# A nanobody against a Bacillaceae cupin

A glycine, the one residue with no side chain, sits just after a proline on the surface of this Bacillaceae cupin and leaves its backbone open to an approaching nanobody. The structures and outcomes described here come from a computational model and have not been checked by experiment.

Target sequence: MEIKSLSEYQEFSETSFKKQIIFQKQESVVFKLNFMPGQALPLHKHPGTQVYLLVLEGVGEVQLEEEKKKVTTGDVIHVDGDELFAFANTGDTKTSLYVFLNKIPDERYAKNI

Starting nanobody: QVQLQESGGGLVQPGGSLRLSCAASGFTFSDYFFRWYRQAPGEEREFVAFINYDSDTKNYADSVKGRFTISRDNGKNTLYLQMNSLKPEDTAVYFCVATSMRYPESWGQGTQVTVSS

Folding the sequences together gives this model.
Amino acid sequence: MEIKSLSEYQEFSETSFKKQIIFQKQESVVFKLNFMPGQALPLHKHPGTQVYLLVLEGVGEVQLEEEKKKVTTGDVIHVDGDELFAFANTGDTKTSLYVFLNKIPDERYAKNI
Amino acid sequence: QVQLQESGGGLVQPGGSLRLSCAASGFTFSDYFFRWYRQAPGEEREFVAFINYDSDTKNYADSVKGRFTISRDNGKNTLYLQMNSLKPEDTAVYFCVATSMRYPESWGQGTQVTVSS
């Protein structure tokens, strides 16, 4: 069992967003992205994965392929890793994202209840 | 291809004012948000100011807050930095930075600001 506090993952830089790995396992990774105002992670893919994001603090803008949407603290986002995804901190305060990259296991494990 | 050209730098006395311009071409200006950075000799680049797409959100470094104003004119494809109450500590090369969600950010070549008595 591993327990970590997100208060340990507060690294921000004036020059570029920061990525801090929280958990790294064979088929999944969890990390935190930390953005000062005006920082962005431009369009990219995570082929063969499913991507889940939580806006931990702040606001921003997400892009999936050609579609853009504003997001705020508490929003939960799913992205298919074969699609182009981007994020920008378009606000005036710090923004952080909790990100889970997951490969799809056997479908038998994805049943309700 | 994104092209950025800063201008308006120069030598000014302490307490003086300058207005920097960043002329942009090769992209849709309104799709970008912008920052100003500065770099003094032998130092790392330092964030100065940020402006969003439509000028409704701005952010400043504590060291320039109240003295500098970032603005943009989407009709002229130009970013501005109004610098008032200049201090010797503001002496640096100033760079504009164009950021989009689609492409990696682009940097201008810089313009020198020197504040000296």

Numbering runs sequentially along each chain and follows no antibody convention. The glycine is target G38, and binder F33, R35 and F50 gather around it. The binder's CDR2 lies along target T90, G91 and D92, its CDR3 reaches target L43, E66 and the strands carrying E61 and A88, and its framework residues Y37 and F47 meet target E14. Each trial makes one or more swaps in the incumbent, the best design so far, and is compared with it.

## Trial 1: R102→A

R102→A, in CDR3, is predicted to diminish binding sharply. The arginine packs against target L43 and forms a salt bridge with target E66, whereas alanine only grazes target P42 and L43. Losing both reach and positive charge probably accounts for the drop. The starting design remains the incumbent.

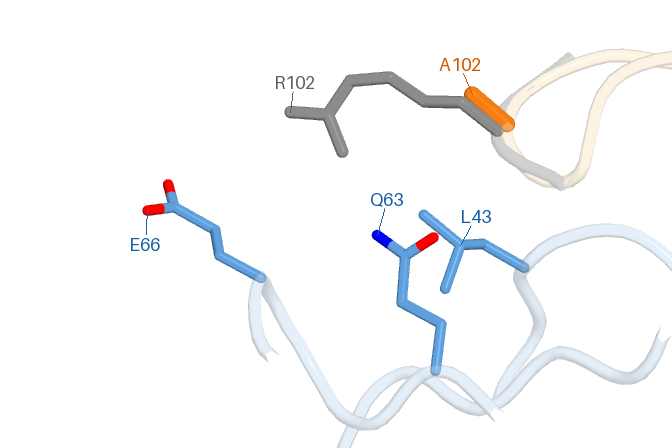
R102→A near target L43, Q63 and E66, with the old side chain in gray, the new one in orange and target residues in blue. The close-ups each come from a single predicted structure, whose polar contacts are dashed; only those that persist from model to model count as bonds in the text.

## Trial 2: F50→R and P104→L

With F50→R in CDR2 and P104→L in CDR3, the design ranks far worse. F50 covers target P37, G38 and T90, while P104 only brushes target P42. The model cannot place the variant reliably, so its contacts are unknown. A charge on this uncharged patch is a plausible cause, though the proline swap may contribute. Neither is kept.

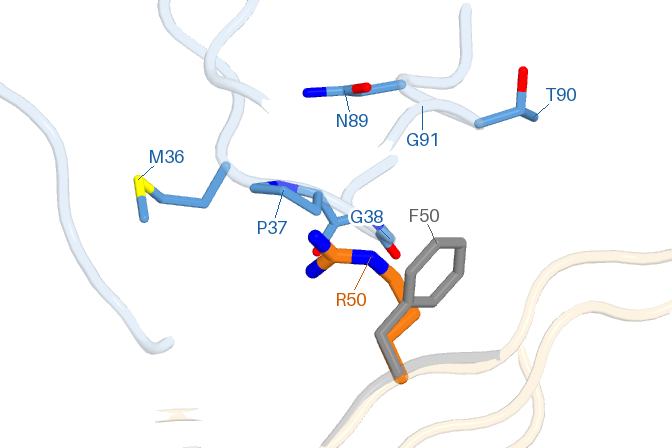
F50→R, laid onto the earlier design's pose, near target P37, G38 and T90.

## Trial 3: F33→M

The CDR1 swap F33→M outperforms the incumbent in silico. Phenylalanine lies against target G38 and A88; methionine keeps G38 and trades A88 for T90. Elsewhere, binder R35 and Y53 lose their hydrogen bonds to target G38 and E61 respectively, and binder M101 leaves target V62. The gain despite these losses suggests that a flexible hydrophobic chain fits here better than a rigid ring. M33 is carried forward.

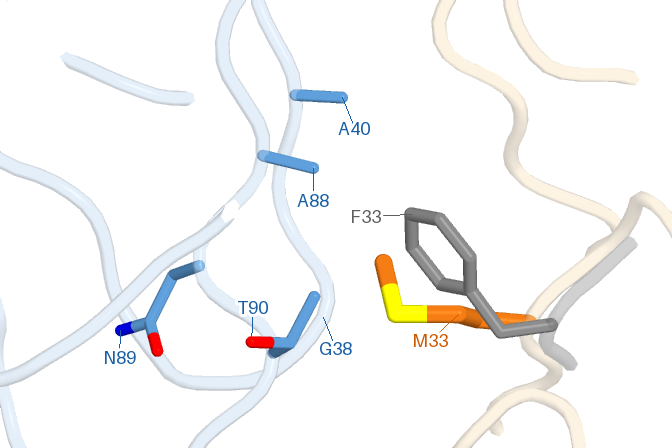
F33→M beside target G38, A88 and T90.

## Trial 4: N52→S and Y103→L

Predicted affinity is lower with N52→S in CDR2 and Y103→L in CDR3. Asparagine hydrogen-bonds to the backbone of target T90, which the shorter serine scarcely reaches. At binder position 103, both residues merely skim target P42. The missing hydrogen bond is the likelier explanation, but the swaps are not separated, and both are dropped.

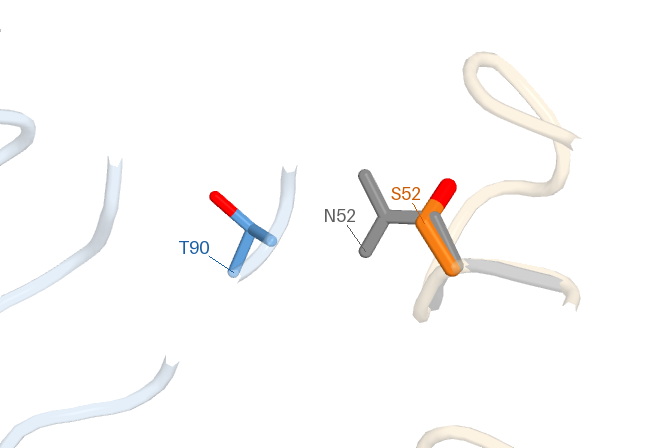
N52→S next to target T90.

## Trial 5: T57→V and E105→D

Pairing T57→V in CDR2 with E105→D in CDR3 leaves the ranking about level. Valine has nearly the shape of threonine and rests on the same target residues, G91 and D92. Either acid at binder position 105 has only marginal contact with target T15. The threonine hydroxyl appears dispensable, but the incumbent stays.

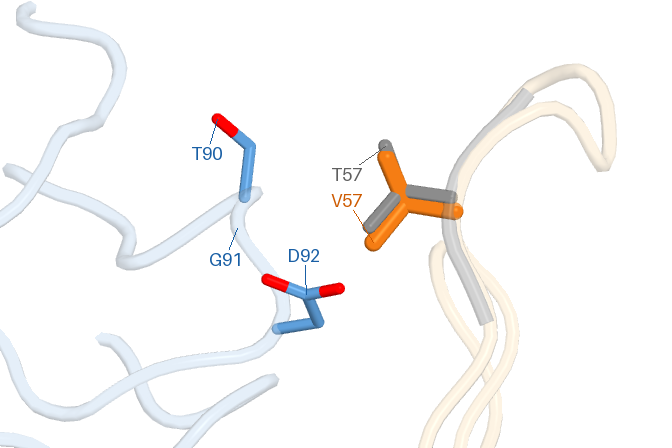
T57→V against target T90, G91 and D92.

## Trial 6: Y103→R

Y103→R makes little difference in silico. Arginine, like tyrosine, hardly touches target P42, so this CDR3 position seems peripheral enough to accept a charge. The swap is not retained.

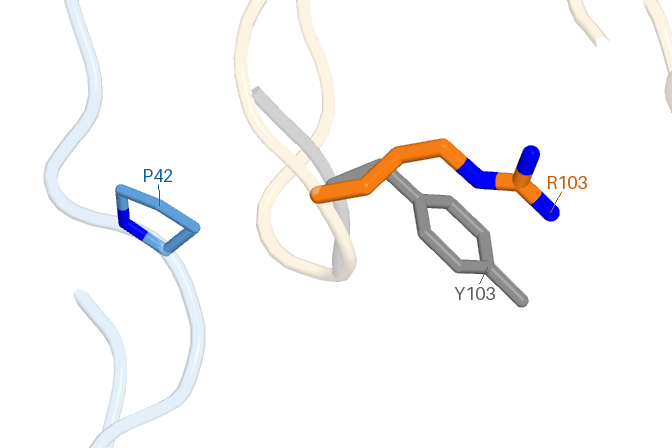
Y103→R near target P42.

## Trial 7: M33→F and M101→F

The modelled interface deteriorates greatly under M33→F in CDR1 and M101→F in CDR3. F33 returns from target T90 to A88. F101 keeps the methionine's backbone hydrogen bond with target L43 and its packing on target E61, Q63, K68, A86, F87 and A88. Binder Y53 regains its bond to target E61, and binder R102 gains packing on target L43.

These contacts do not explain so large a fall. Undoing trial 3 presumably costs something, and two rigid rings near target A88 may crowd each other. Both methionines stay.

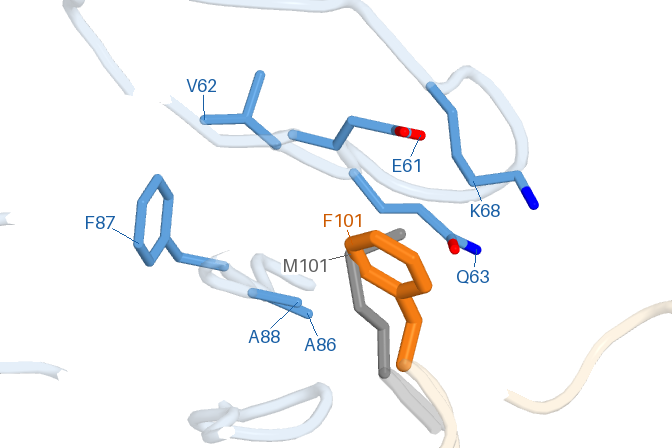
M101→F among target E61, Q63, K68, A86, F87 and A88.

## Trial 8: T57→V and N59→Y

Together, the CDR2 swaps T57→V and N59→Y are predicted to boost binding. Valine again rests on target G91 and D92. Tyrosine gives up the asparagine's hydrogen bond to the target D92 backbone, but keeps the packing on target P37 and D92 and extends it to M36.

An aromatic ring suits a methionine and proline surface. Since the pair containing V57 was neutral in trial 5, Y59 is the more probable source of the gain, although it is not tested alone. Both swaps enter the incumbent.

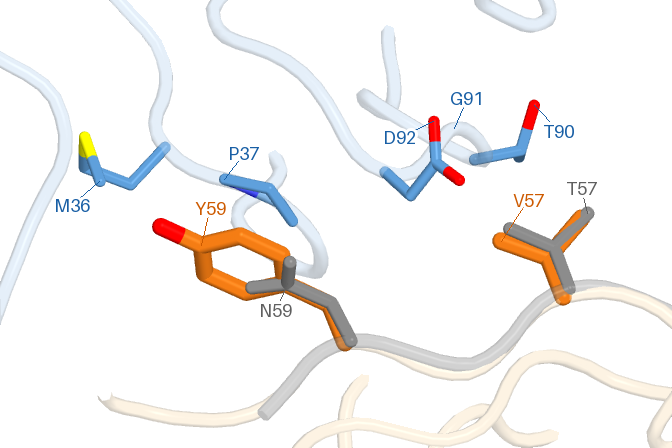
N59→Y and T57→V along target M36, P37, T90, G91 and D92.

## Trial 9: S100→Y

S100→Y, in CDR3, underperforms in silico. Serine lightly touches target A40 and P42, while tyrosine instead grazes target K68, and binder Y53 recovers its hydrogen bond to target E61. The contacts offer no clear cause, though a bulky ring with little to pack against may disturb the loop. S100 stays.

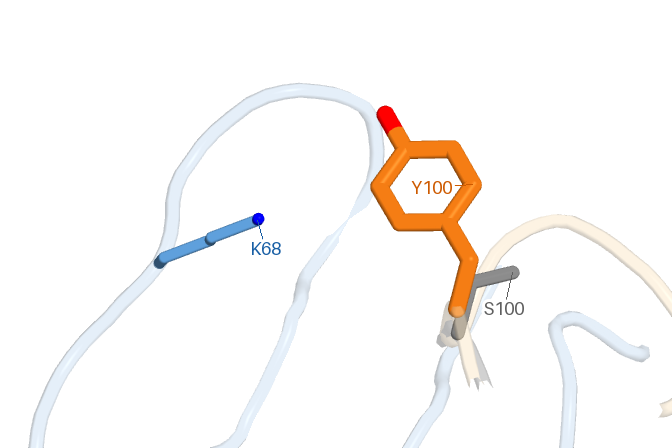
S100→Y near target K68.

## Trial 10: Y59→P and T99→P

Y59→P in CDR2 and T99→P in CDR3 give a much lower predicted affinity. P59 keeps only target D92, abandoning M36 and P37. Threonine 99 just brushes target G38 and A40, and its replacement packs on G38. Binder R35 gains a hydrogen bond to the target E14 backbone, but binder F50 loses target T90. Lost aromatic packing and the backbone constraints of proline could both matter. Neither swap is kept.

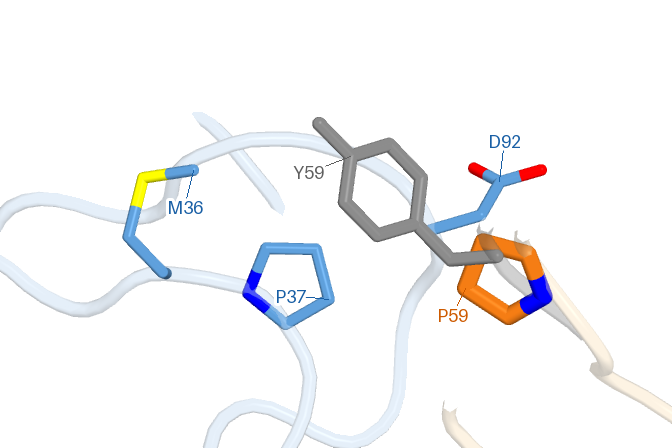
Y59→P beside target M36, P37 and D92.

## Trial 11: F50→I

On its own, F50→I ranks far worse. Isoleucine still meets target P37 and G38 but no longer reaches T90, and binder R35 stops packing on target G38. Hydrophobicity alone seems insufficient: a flat ring can probably span this patch in a way that a shorter, branched chain cannot. F50 is retained.

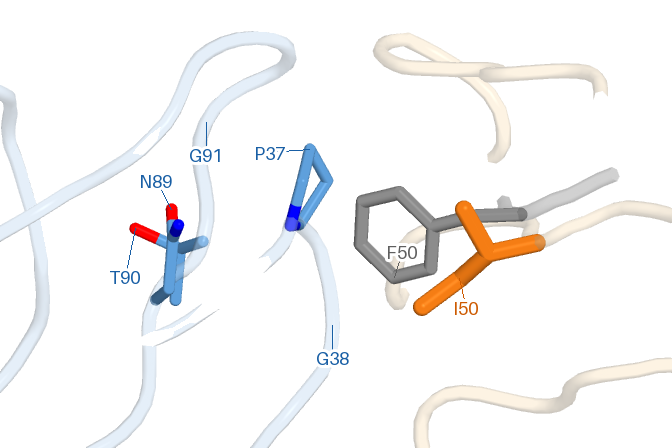
F50→I facing target P37, G38 and T90.

## Trial 12: R35→G

The CDR1 swap R35→G is predicted to diminish binding severely. The arginine packs on target G38, and without it the model finds no dependable binding position. Its long chain may fill the space left open by the target's glycine, while glycine in the binder could also loosen the nanobody's own fold. The incumbent stands.

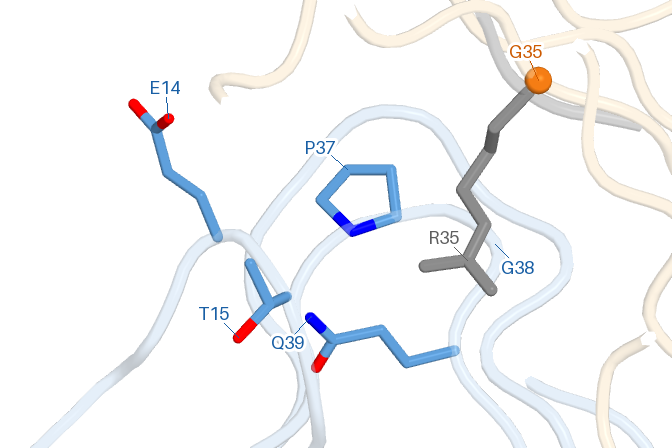
R35→G, laid onto the earlier design's pose, near target E14, T15, P37, G38 and Q39.

## Trial 13: Y53→R

Predicted affinity is essentially unchanged by Y53→R in CDR2. Tyrosine makes only glancing contact with target E61 and T90. Arginine forms a salt bridge with E61 but also brings its charge close to target K68, so attraction and repulsion may cancel. Y53 stays.

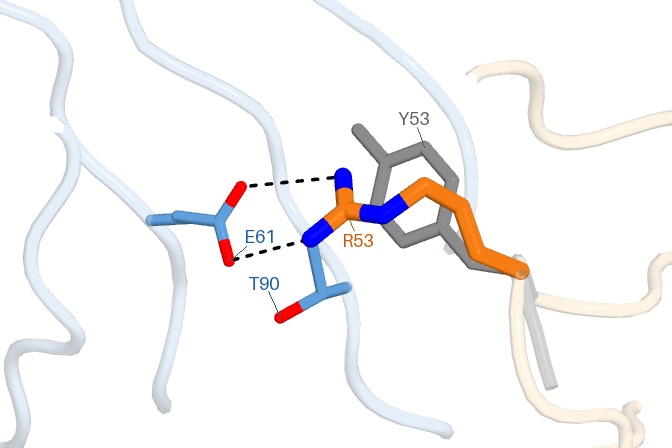
Y53→R near target E61 and T90.

## Trial 14: Y103→F

Y103→F ranks about even with the incumbent. With or without its hydroxyl, the ring only skims target P42, consistent with the tolerance seen in trial 6. The swap is not adopted.

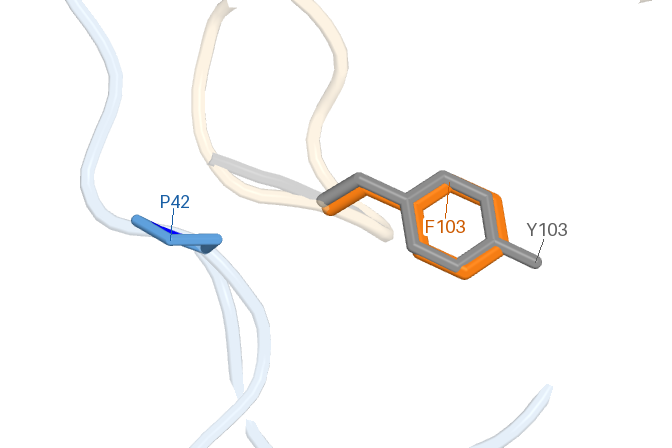
Y103→F next to target P42.

## Trial 15: R35→L and R102→Y

Combining R35→L in CDR1 with R102→Y in CDR3 underperforms by a wide margin in silico. The incumbent's R35 packs on target G38, and its R102 engages target L43 and E66. The variant's placement is too uncertain to assign new contacts. Each position has already proved sensitive to a single swap, so either could be responsible. Both arginines remain.

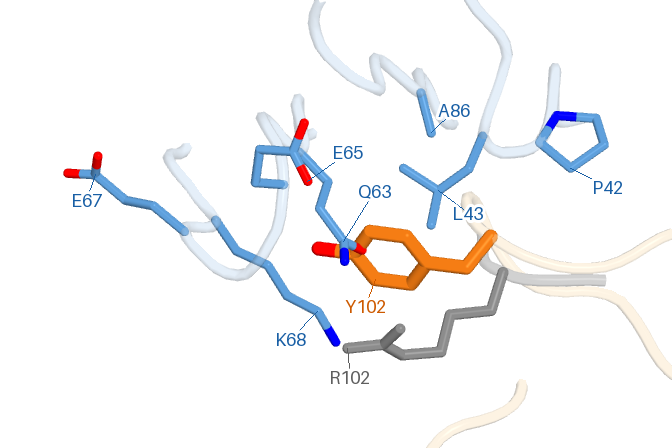
R102→Y, laid onto the earlier design's pose, near target P42, L43, Q63 and K68.

## Trial 16: F50→W and V57→A

With F50→W and V57→A, both in CDR2, the modelled interface deteriorates markedly. Tryptophan keeps target P37, G38 and T90 and adds G91, while alanine keeps G91 but loses D92. Packing also disappears between binder M33 and target T90, binder R35 and target G38, and binder Y37 and target E14. The larger ring may prop the surfaces apart, though the shortened side chain at 57 could share the blame. Both swaps are dropped.

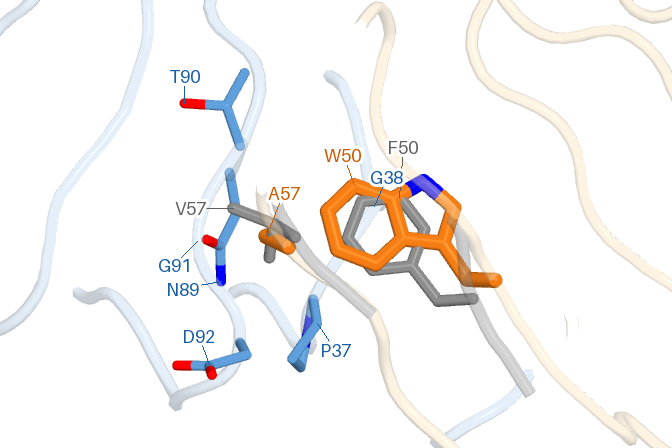
F50→W and V57→A over target P37, G38, T90, G91 and D92.

## Trial 17: R102→P

R102→P lowers predicted affinity steeply. Proline still packs on target L43, and binder M101 gains contact with target V62, but the salt bridge to target E66 is gone. Alanine lost it too, which points to the charge pair as important, although proline may also distort CDR3. R102 is kept.

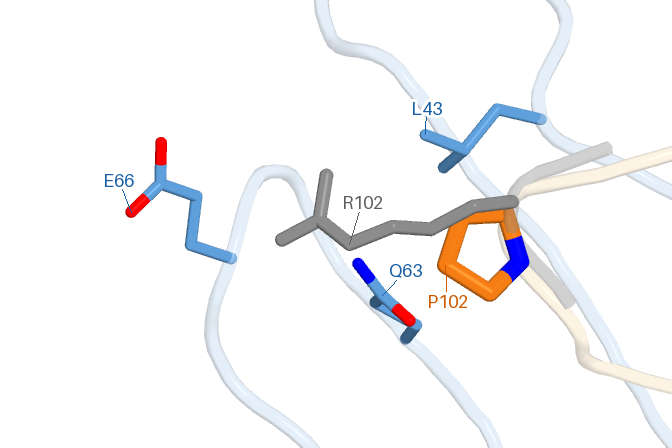
R102→P near target L43, Q63 and E66.

## Trial 18: V57→Y and Y103→M

The design carrying V57→Y and Y103→M ranks much worse. Y57 packs on target G91 and D92 as valine does, and M103 is as marginal to target P42 as tyrosine. Binder Y53 and M101 even gain packing, on target T90 and V62 respectively. The contacts leave the drop unexplained. Given the tolerance at binder position 103, excess bulk at 57 is the more plausible cause. The incumbent is unchanged.

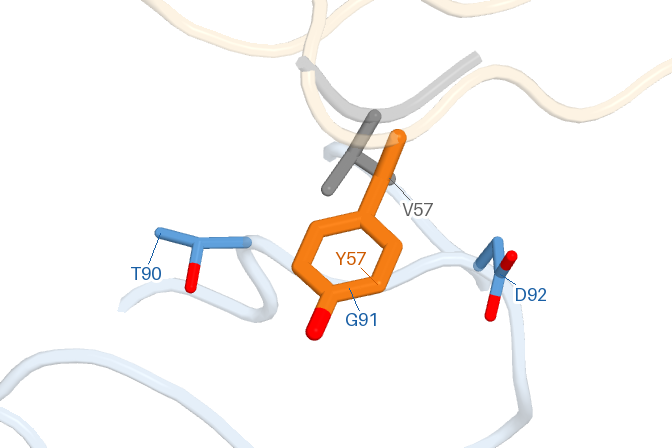
V57→Y against target T90, G91 and D92.

## Trial 19: D56→S and M101→L

Predicted affinity is higher with D56→S in CDR2 and M101→L in CDR3. Neither residue at binder position 56 has a lasting target contact. Leucine preserves the backbone hydrogen bond with target L43 and the packing on target E61, Q63, K68, A86, F87 and A88, and binder Y53 again hydrogen-bonds to E61.

Leucine may fill the same space with less flexibility to lose, and removing an aspartate may ease repulsion from an acidic surface. Neither swap can be credited separately, and both are carried forward.

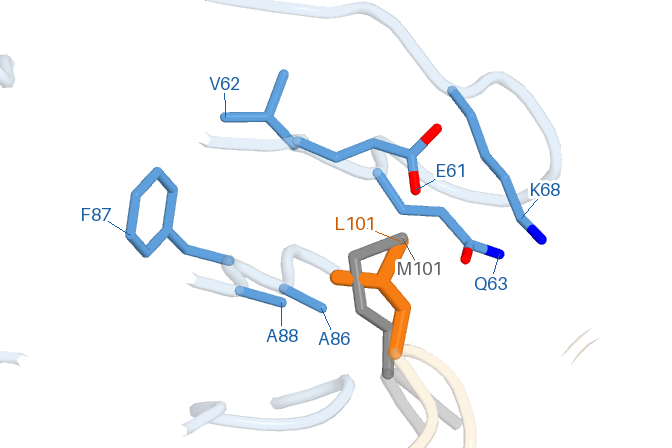
M101→L among target E61, Q63, K68, A86, F87 and A88.

## The final design

The design from trial 19 is the overall best, carrying F33→M, D56→S, T57→V, N59→Y and M101→L. It ranks far better than the start, and its interface is predicted with confidence.

Final nanobody: QVQLQESGGGLVQPGGSLRLSCAASGFTFSDYMFRWYRQAPGEEREFVAFINYDSSVKYYADSVKGRFTISRDNGKNTLYLQMNSLKPEDTAVYFCVATSLRYPESWGQGTQVTVSS

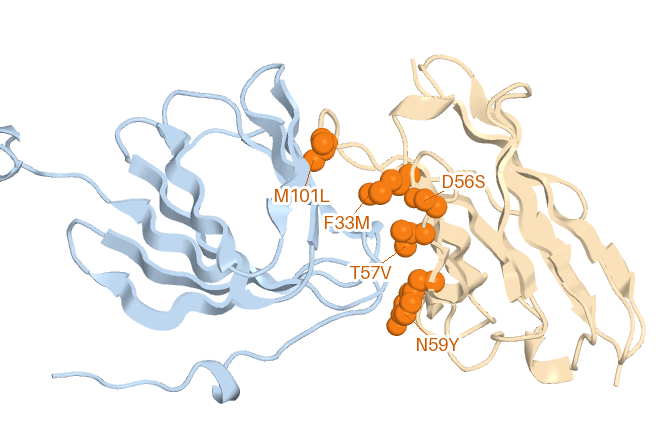
The final complex, with the target in pale blue, the binder in pale orange and side chains that differ from the start as orange spheres.

## What this target wants

The predictions favor a close fit around target P37, G38 and T90, supplied by a flexible methionine at binder position 33, a long arginine at 35 and a phenylalanine at 50. Nearby, they favor designs with N52, which can hydrogen-bond to the target T90 backbone, a compact branched residue at 57 and an aromatic ring at 59 over target M36 and P37. Binder Y37 and F47 hydrogen-bond to target E14 in both the starting and final models, but are never varied.

In CDR3, the favored pattern is a small residue at 100, an aliphatic chain at 101 against the target's strands, and an arginine at 102 to pair with target E66. Binder positions 53 and 103 appear more forgiving.

The predictions argue against removing R35 or R102, replacing F50, or adding a ring at 100. Less certainly, because the swaps came in pairs, they also disfavor rings at 57 and 101 and prolines at 59 and 99. An added hydrogen bond or salt bridge does not by itself raise predicted affinity here; the fit of the surrounding side chains seems to count for more.